The starting design is a 64-residue minibinder that rests two helices and a short strand against its target, a peptidase S24/S26A/S26B/S26C domain-containing protein from Prevotellaceae.

Target: MEGNEVRKALQANYINLAWLSRQWGITPQALSSRLNAKNFKHGYIIELTQILGKDIFGVGIKSDQQPILNVSANSTASLNEDNYPVIEYVSVPCFSGCIAIYYFGHDAAPKYNVGDIIFLQQANSITLGQIYFIITTSERFIRTILPATNEDNYRLVPLNTSYPEQEIKKKDILQAYKVFGSISREQT

Starting design: SRERELQALIEFEIERSFEDGWARYQRLGGRLRFPDQPPGVLTKAQFRRFYTKRMRQYYRARLQ

Modelled complex:
């Protein structure tokens, strides 16, 4: 499939390219480069179909699946299939456009417990009072993000009240992923 | 207008997909959770409200 054919399908389905680049974890320039390619990789079609939650390319790929990424390695890379191995897929249509992780921390209990699947989507901007999976240079954790007195900072509040609040500089957040939902640990 | 067209597309996709979304919620036995929902298993009416809110947010961000 050619990049121009992919671009035409995206346009016909009213896909916002700035939004798409963010969900894919690439720059707008990198997206444009891929869409100008003579050969558009089949792996990219799979990733786009999952991001879009709809098979707009007519290739029969299941579009209602979310990848569960293996985040066991300590990394600051964007959460996507290019940067992390996929453990498995789940199918939750109301979380289309999300990726997922297995949660193994204790800082979000009892709302999110060890073994829960957490559905995440990269955020362009922070909505105060919302729950995020946050990546800094040294830590990755789930916090509610609240305003701090210093306008250059955020207060990061754990859902588990046994863990301390912290205040960090906004610039120290490398990535933030809004938590859109979860599946409690249980077989099928 | 573009805005009216976008809104009509959003409402169509929500209406088209709702019963499948509800069937999946029931199959999961209420283990599927929205971050701002009340405790416990949602009624169909409650699920419709959270489902619709999520799908509107998703489609507005995705579509031009």
């Amino acid at each position: 499939m050619e990049g121009n054919e992919v671009r035409k399908a995206l346009q016909a389905n009213y896909i916002n390219l700035a939004w798409l680049s963010r969900q894919w974890g690439i720059t707008p320039q990198a997206l444009s480069s891929r869409l100008n390619a003579k050969n558009f990789k089949h792996g990219y079609i799979i990733e786009l179909t999952q991001i879009l939650g709809k098979d707009i390319f007519g290739v029969g790929i299941k579009s209602d699946q979310q990848p569960i990424l293996n985040v066991s390695a300590n990394s600051t890379a964007s959460l996507n299939e290019d940067n992390y191995p996929v453990i498995e897929y789940v199918s939750v249509p109301c979380f289309s456009g999300c990726i997922a992780i297995y949660y193994f921390g204790h800082d979000a209990a009892p709302k999110y417990n060890v073994g829960d699947i957490i559905f995440l989507q990269q955020a362009n901007s922070i909505t105060l009072g919302q729950i995020y999976f946050i990546i800094t240079t040294s830590e990755r954790f789930i916090r509610t993000i609240l305003p701090a007195t210093n306008e250059d900072n955020y207060r990061l509040v754990p859902l588990n009240t046994s863990y301390p609040e912290q205040e960090i500089k906004k610039k120290d957040i490398l990535q933030a992923y809004k938590v859109f939902g979860s599946i409690s640990r249980e077989q099928t | 207008s573009r805005e009216r067209e976008l809104q009509a597309l959003i409402e169509f996709e929500i209406e088209r997909s709702f019963e499948d979304g509800w069937a999946r919620y029931q199959r999961l036995g209420g283990r599927l959770r929205f971050p701002d929902q009340p405790p416990g298993v949602l009624t169909k009416a409650q699920f419709r409200r959270f489902y619709t809110k999520r799908m509107r947010q998703y489609y507005r961000a995705r579509l031009q």

Binder Arg31 and Arg33 form backbone hydrogen bonds with target Ser184 and Ser182, while binder Leu32 and Phe34 cover target Val92, Cys94 and Phe95. The second helix also leans on target Cys94, and both ends of the binder reach target Tyr14. All structures and binding effects here come from computation, not measurement.

## Variant 1: Pro35 to Val

Binder Pro35, just past the strand, touches target Phe180 and hydrogen-bonds through its backbone to target Lys111. With valine here, the binder is predicted to attach far more firmly, making this the best design so far.

Val35 keeps those contacts, adds target Ile131 and Val179, and pairs its backbone with that of Phe180. Proline lacks an amide hydrogen, so replacing it probably lets the strand pairing extend. The binder also shifts position.

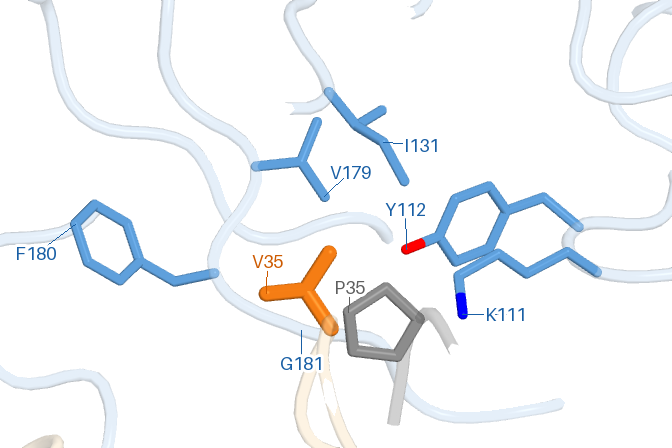
Pro35 (gray) to Val (orange), with target residues including Lys111, Ile131, Val179 and Phe180 in blue. Only one of the repeated predictions is pictured each time, with dashes for its possible hydrogen bonds; the description keeps to bonds found in a majority of the models.

## Variant 2: Leu6 to Tyr

Binder Leu6, in the first helix, has no consistent target contact. Per the model, tyrosine probably leaves recognition intact, and leucine stays. The ring only grazes target His42, apparently too little to matter.

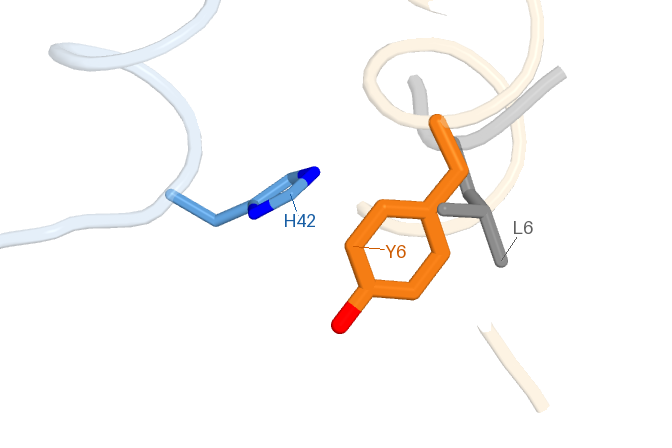
Leu6 to Tyr, beside target His42.

## Variant 3: Arg62 to Ala

Binder Arg62, late in the second helix, now hydrogen-bonds to the backbone of target Gly60. The change to alanine decreases predicted affinity and is dropped. Ala62 makes no lasting contact and the binder shifts, suggesting that the long side chain tethers this end.

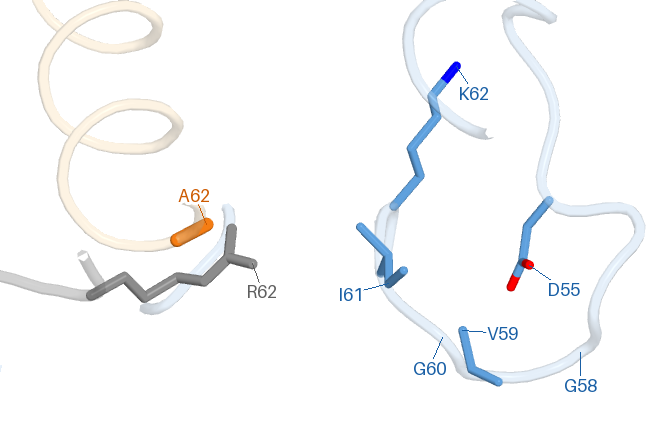
Arg62 to Ala, by the target loop from Gly58 to Lys62.

## Variant 4: Glu13 to Thr

Binder Glu13, in the first helix, has no stable partner in the best design so far. The computed verdict on threonine is unchanged binding, so it is not kept. Thr13 meets target Gln50 but probably buries little surface.

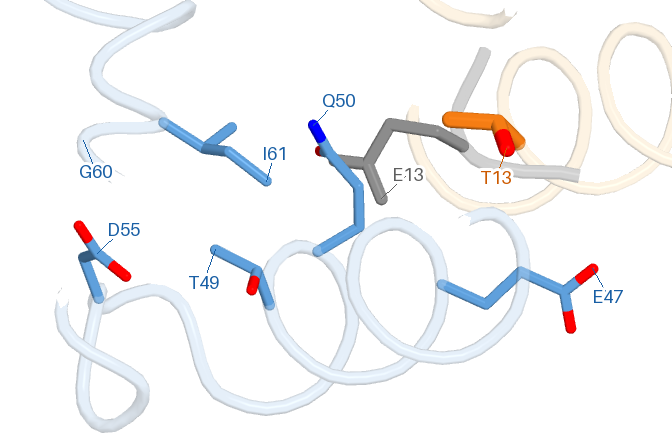
Glu13 to Thr, near target Glu47, Thr49 and Gln50.

## Variant 5: Glu13 to Leu

The same unpartnered glutamate becomes leucine. Carrying this mutation, the binder is expected to attach more firmly, and it becomes the best design so far.

Leu13 lies against target Ile46 and Gln50, and binder Leu9, Phe12 and Arg16 gain contacts too. Threonine also removes the charge, so the benefit likely comes from leucine's larger nonpolar surface meeting the target helix.

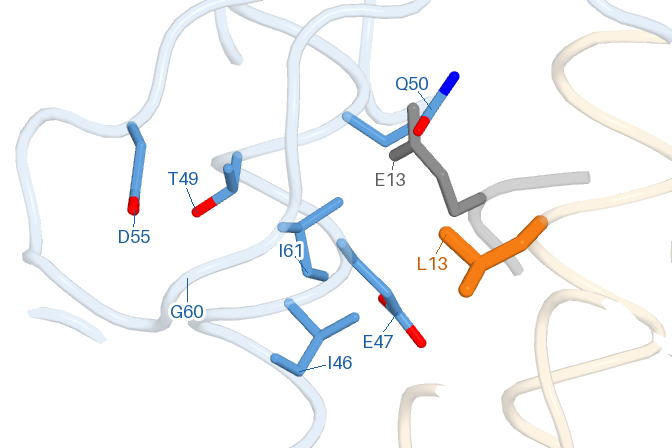
Glu13 to Leu, near target Ile46 and Gln50.

## Variant 6: Arg33 to Met

Binder Arg33, in the strand, pairs backbone to backbone with target Ser182. Per the model, methionine probably impairs recognition severely, and arginine stays. No reliable placement of the binder emerges. The contacts do not explain this, since methionine could make the same backbone bond.

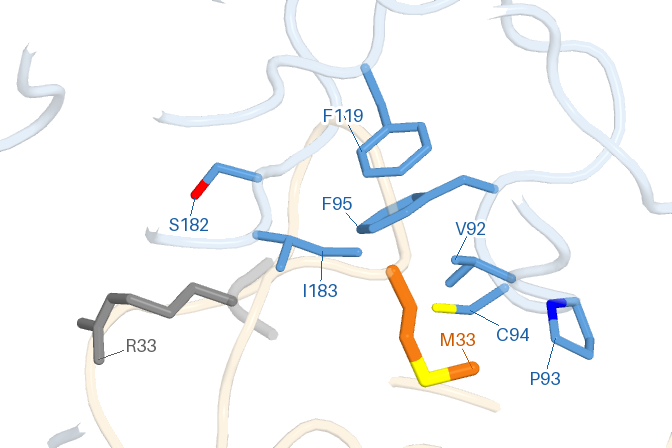
Arg33 to Met, laid onto the earlier pose near target Phe95 and Ser182.

## Variant 7: Phe34 to Val

Binder Phe34, also in the strand, rests on target Cys94 and Phe95. Valine sharply decreases predicted affinity and is discarded. It only brushes those residues and target Phe180 and Gly181, probably leaving space that the ring fills.

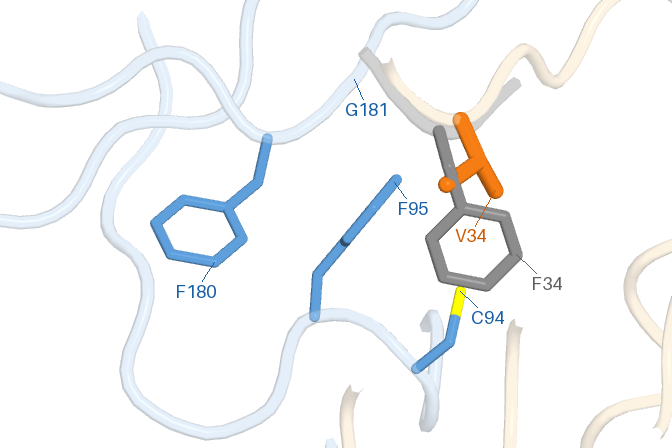
Phe34 to Val, among target Cys94, Phe95, Phe180 and Gly181.

## Variant 8: Val35 to Ala

Binder Val35 touches target Ile131, Val179 and Phe180. The modelled verdict on alanine is unchanged binding, and valine stays.

Ala35 loses Ile131 but retains the rest, including the backbone bond to Phe180. Valine's advantage over proline therefore seems to lie mainly in the backbone.

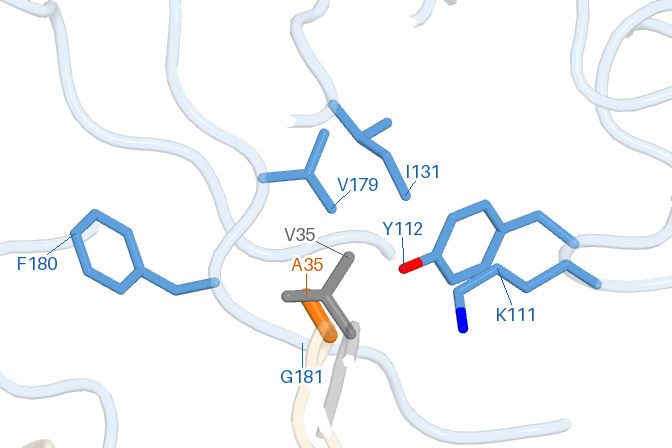
Val35 to Ala, near target Ile131, Val179 and Phe180.

## Variant 9: Arg31 to Lys

Binder Arg31, in the loop before the strand, lies along target Ile183, Glu186 and Gln187. Both its backbone and side chain hydrogen-bond to the backbone of target Ser184. With lysine, the binder is predicted to attach far less firmly, so arginine stays.

Lys31 holds none of these contacts, and the binder moves. Positive charge alone appears insufficient; arginine's flat guanidinium group, with several hydrogen-bond donors, probably matters.

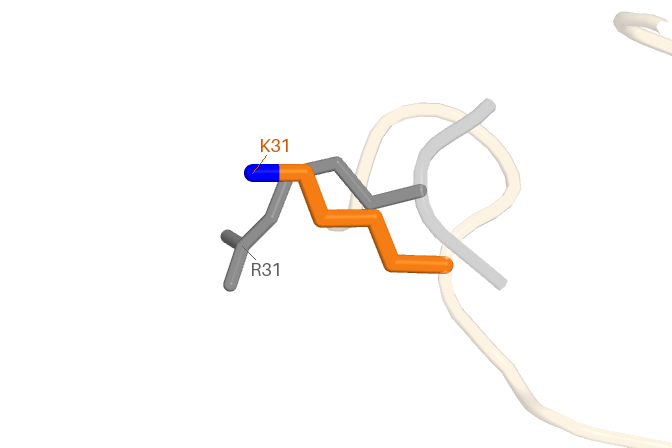
Arg31 to Lys, with the earlier binder laid onto the new pose.

## Variant 10: Leu28 to Asp

Binder Leu28, late in the first helix, touches target Ile183. Per the model, aspartate probably impairs recognition greatly, and it is dropped. The binder finds no dependable position, plausibly because a charged group is costly to bury against isoleucine.

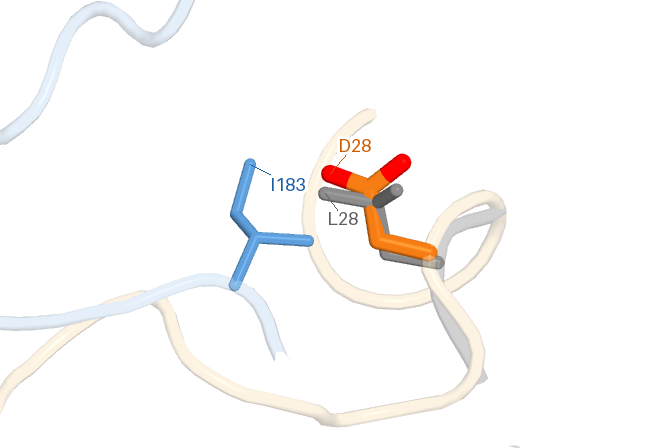
Leu28 to Asp, laid onto the earlier pose beside target Ile183.

## Variant 11: Arg33 to Leu

Binder Arg33, the backbone partner of target Ser182, now becomes leucine. The change greatly decreases predicted affinity and is discarded. As with methionine, the binder's placement is uncertain. Nonpolar side chains seem unsuitable here, though the contacts do not show why.

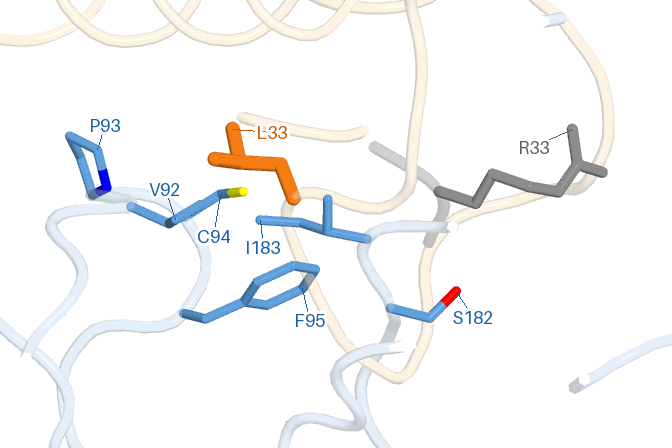
Arg33 to Leu, laid onto the earlier pose near target Phe95 and Ser182.

## Variant 12: Arg31 to Asp

This mutation reverses the charge of binder Arg31, which lies along the target's tail from Ile183 to Gln187. The computed verdict is greatly reduced binding, and arginine stays.

Asp31 contacts only target Ser184, keeping the backbone pairing, and binder Leu28 loses target Ile183. Aspartate probably lacks the reach and may be repelled by target Glu186.

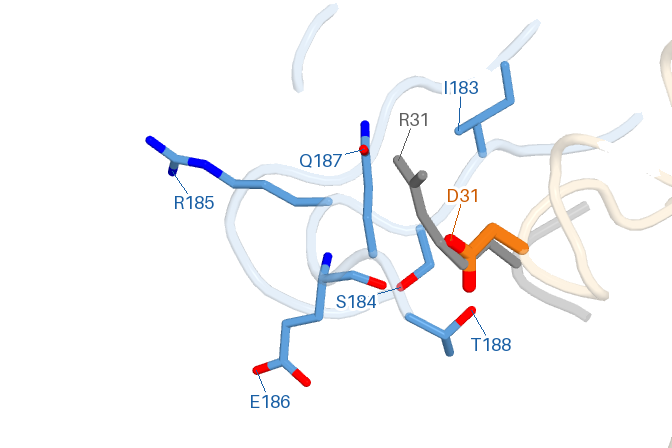
Arg31 to Asp, alongside target Ile183 through Thr188.

## Variant 13: Arg24 to Leu

Binder Arg24, in the first helix, touches target Ser91 and hydrogen-bonds to its backbone. Carrying leucine, the binder is expected to attach more firmly, and it becomes the best design so far.

Leu24 settles against target Val92, plausibly extending the nonpolar patch under the binder's strand. Binder Glu5 and Leu6 gain target His42, while binder Leu9 and Phe12 leave target Glu47, so the benefit may not be purely local.

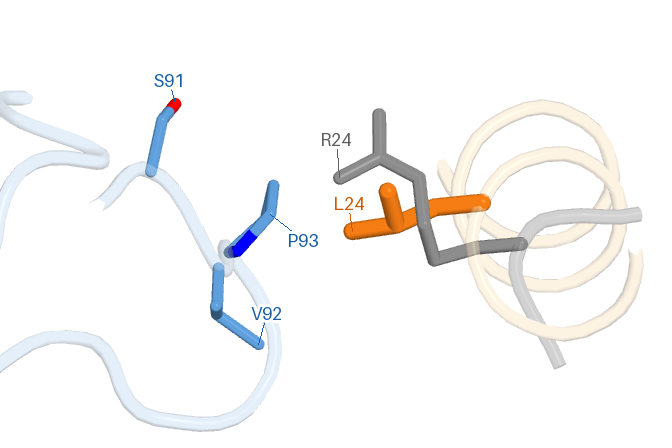
Arg24 to Leu, beside target Ser91, Val92 and Pro93.

## Variant 14: Arg31 to Asp with Leu24

Binder Arg31, still against target Ile183, Ser184, Glu186 and Gln187, again becomes aspartate. Per the model, this probably impairs recognition, and it is dropped.

Asp31 again holds only Ser184. The penalty is smaller this time, perhaps because binder Leu32 picks up target Ile183.

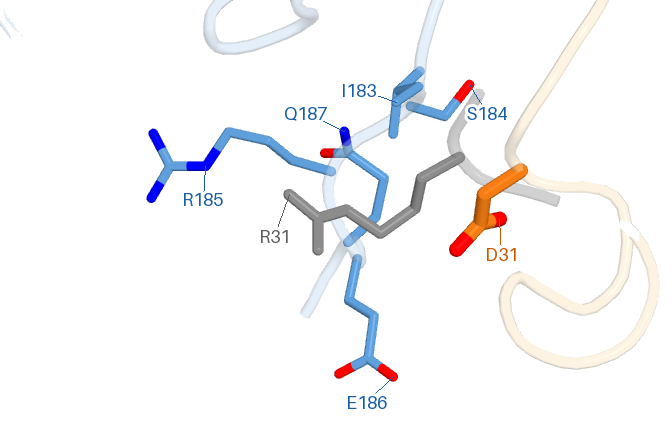
Arg31 to Asp, alongside target Ile183 through Gln187.

## Variant 15: Glu5 to Gln

Binder Glu5, early in the first helix, hydrogen-bonds to the backbone of target His42 and Gly43. Glutamine does not appreciably alter predicted affinity and is not kept. Gln5 rests against target Gly43 and Ile46 instead, apparently an even trade.

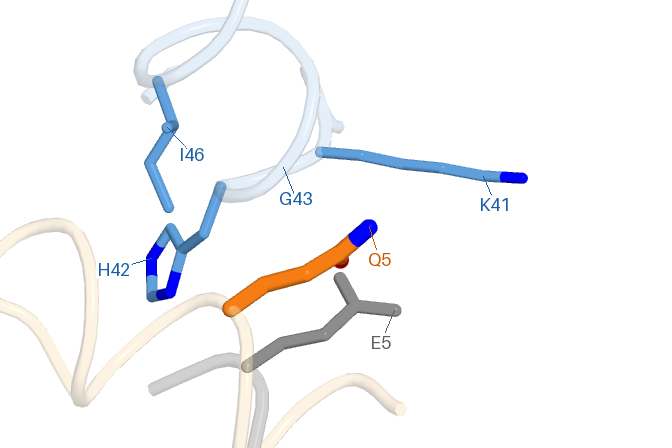
Glu5 to Gln, near target His42, Gly43 and Ile46.

## Variant 16: Phe12 to Arg

Binder Phe12, in the first helix, covers target Ile46, Thr49 and Gln50. The modelled verdict on arginine is unchanged binding, and phenylalanine stays. Arg12 forms a salt bridge with target Glu47, which may offset the lost ring packing.

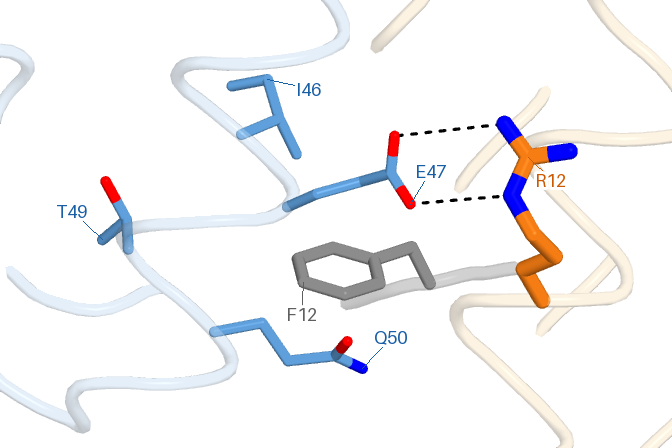
Phe12 to Arg, near target Ile46, Glu47, Thr49 and Gln50.

## Variant 17: Arg62 to Lys

Binder Arg62 now hydrogen-bonds to the backbone of target Gly58, Val59 and Gly60 and touches target Lys62. With lysine, the binder is predicted to attach about as firmly, and arginine stays.

The new lysine leans on target Val59. Given alanine's result, length or positive charge seems more important than those particular bonds.

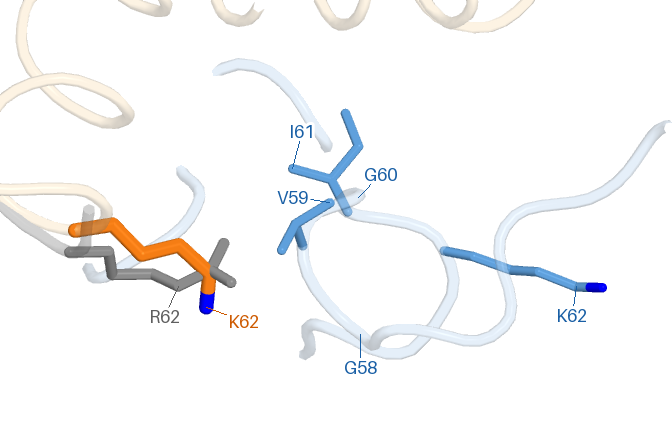
Arg62 to Lys, by target Gly58, Val59 and Gly60.

## Variant 18: Arg16 to Ser

Binder Arg16, in the first helix, touches target Thr49. Per the model, serine probably leaves recognition intact, and it is not kept. Ser16 has no regular partner, but binder Leu9 picks up Thr49, perhaps compensating.

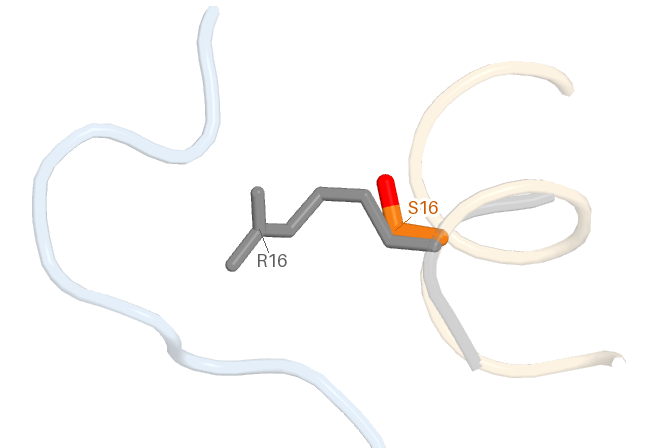
Arg16 to Ser, with the earlier binder laid onto the new pose.

## What the predictions favor

The best design overall is variant 13, which combines Pro35 to Val, Glu13 to Leu and Arg24 to Leu. It is predicted to bind far better than the start, with a confidently modelled interface.

Final design: SRERELQALIEFLIERSFEDGWALYQRLGGRLRFVDQPPGVLTKAQFRRFYTKRMRQYYRARLQ

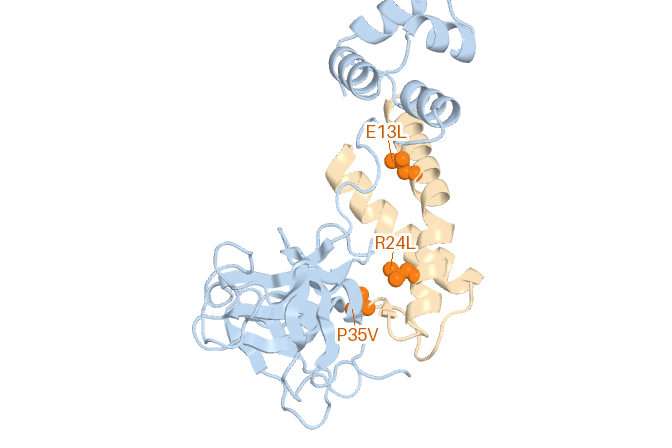
The final complex, with the target pale blue, the binder pale orange and the mutated side chains as orange spheres.

The predictions favor a binder whose residues 31 to 35 pair their backbone with target Ser184, Ser182 and Phe180. That segment does best with arginine at 31 and 33, a large ring at 34 against target Cys94 and Phe95, and a residue with an amide hydrogen, such as valine or alanine, at 35.

Around it, leucines at binder positions 13, 24 and 28 offer nonpolar surface to the target, and a long, positive side chain at 62 suits the target loop around Val59. Binder positions 5, 6, 12 and 16 tolerate the replacements tried. The predictions disfavor proline at 35, lysine or aspartate at 31, methionine or leucine at 33, aspartate at 28, and small side chains at 34 or 62.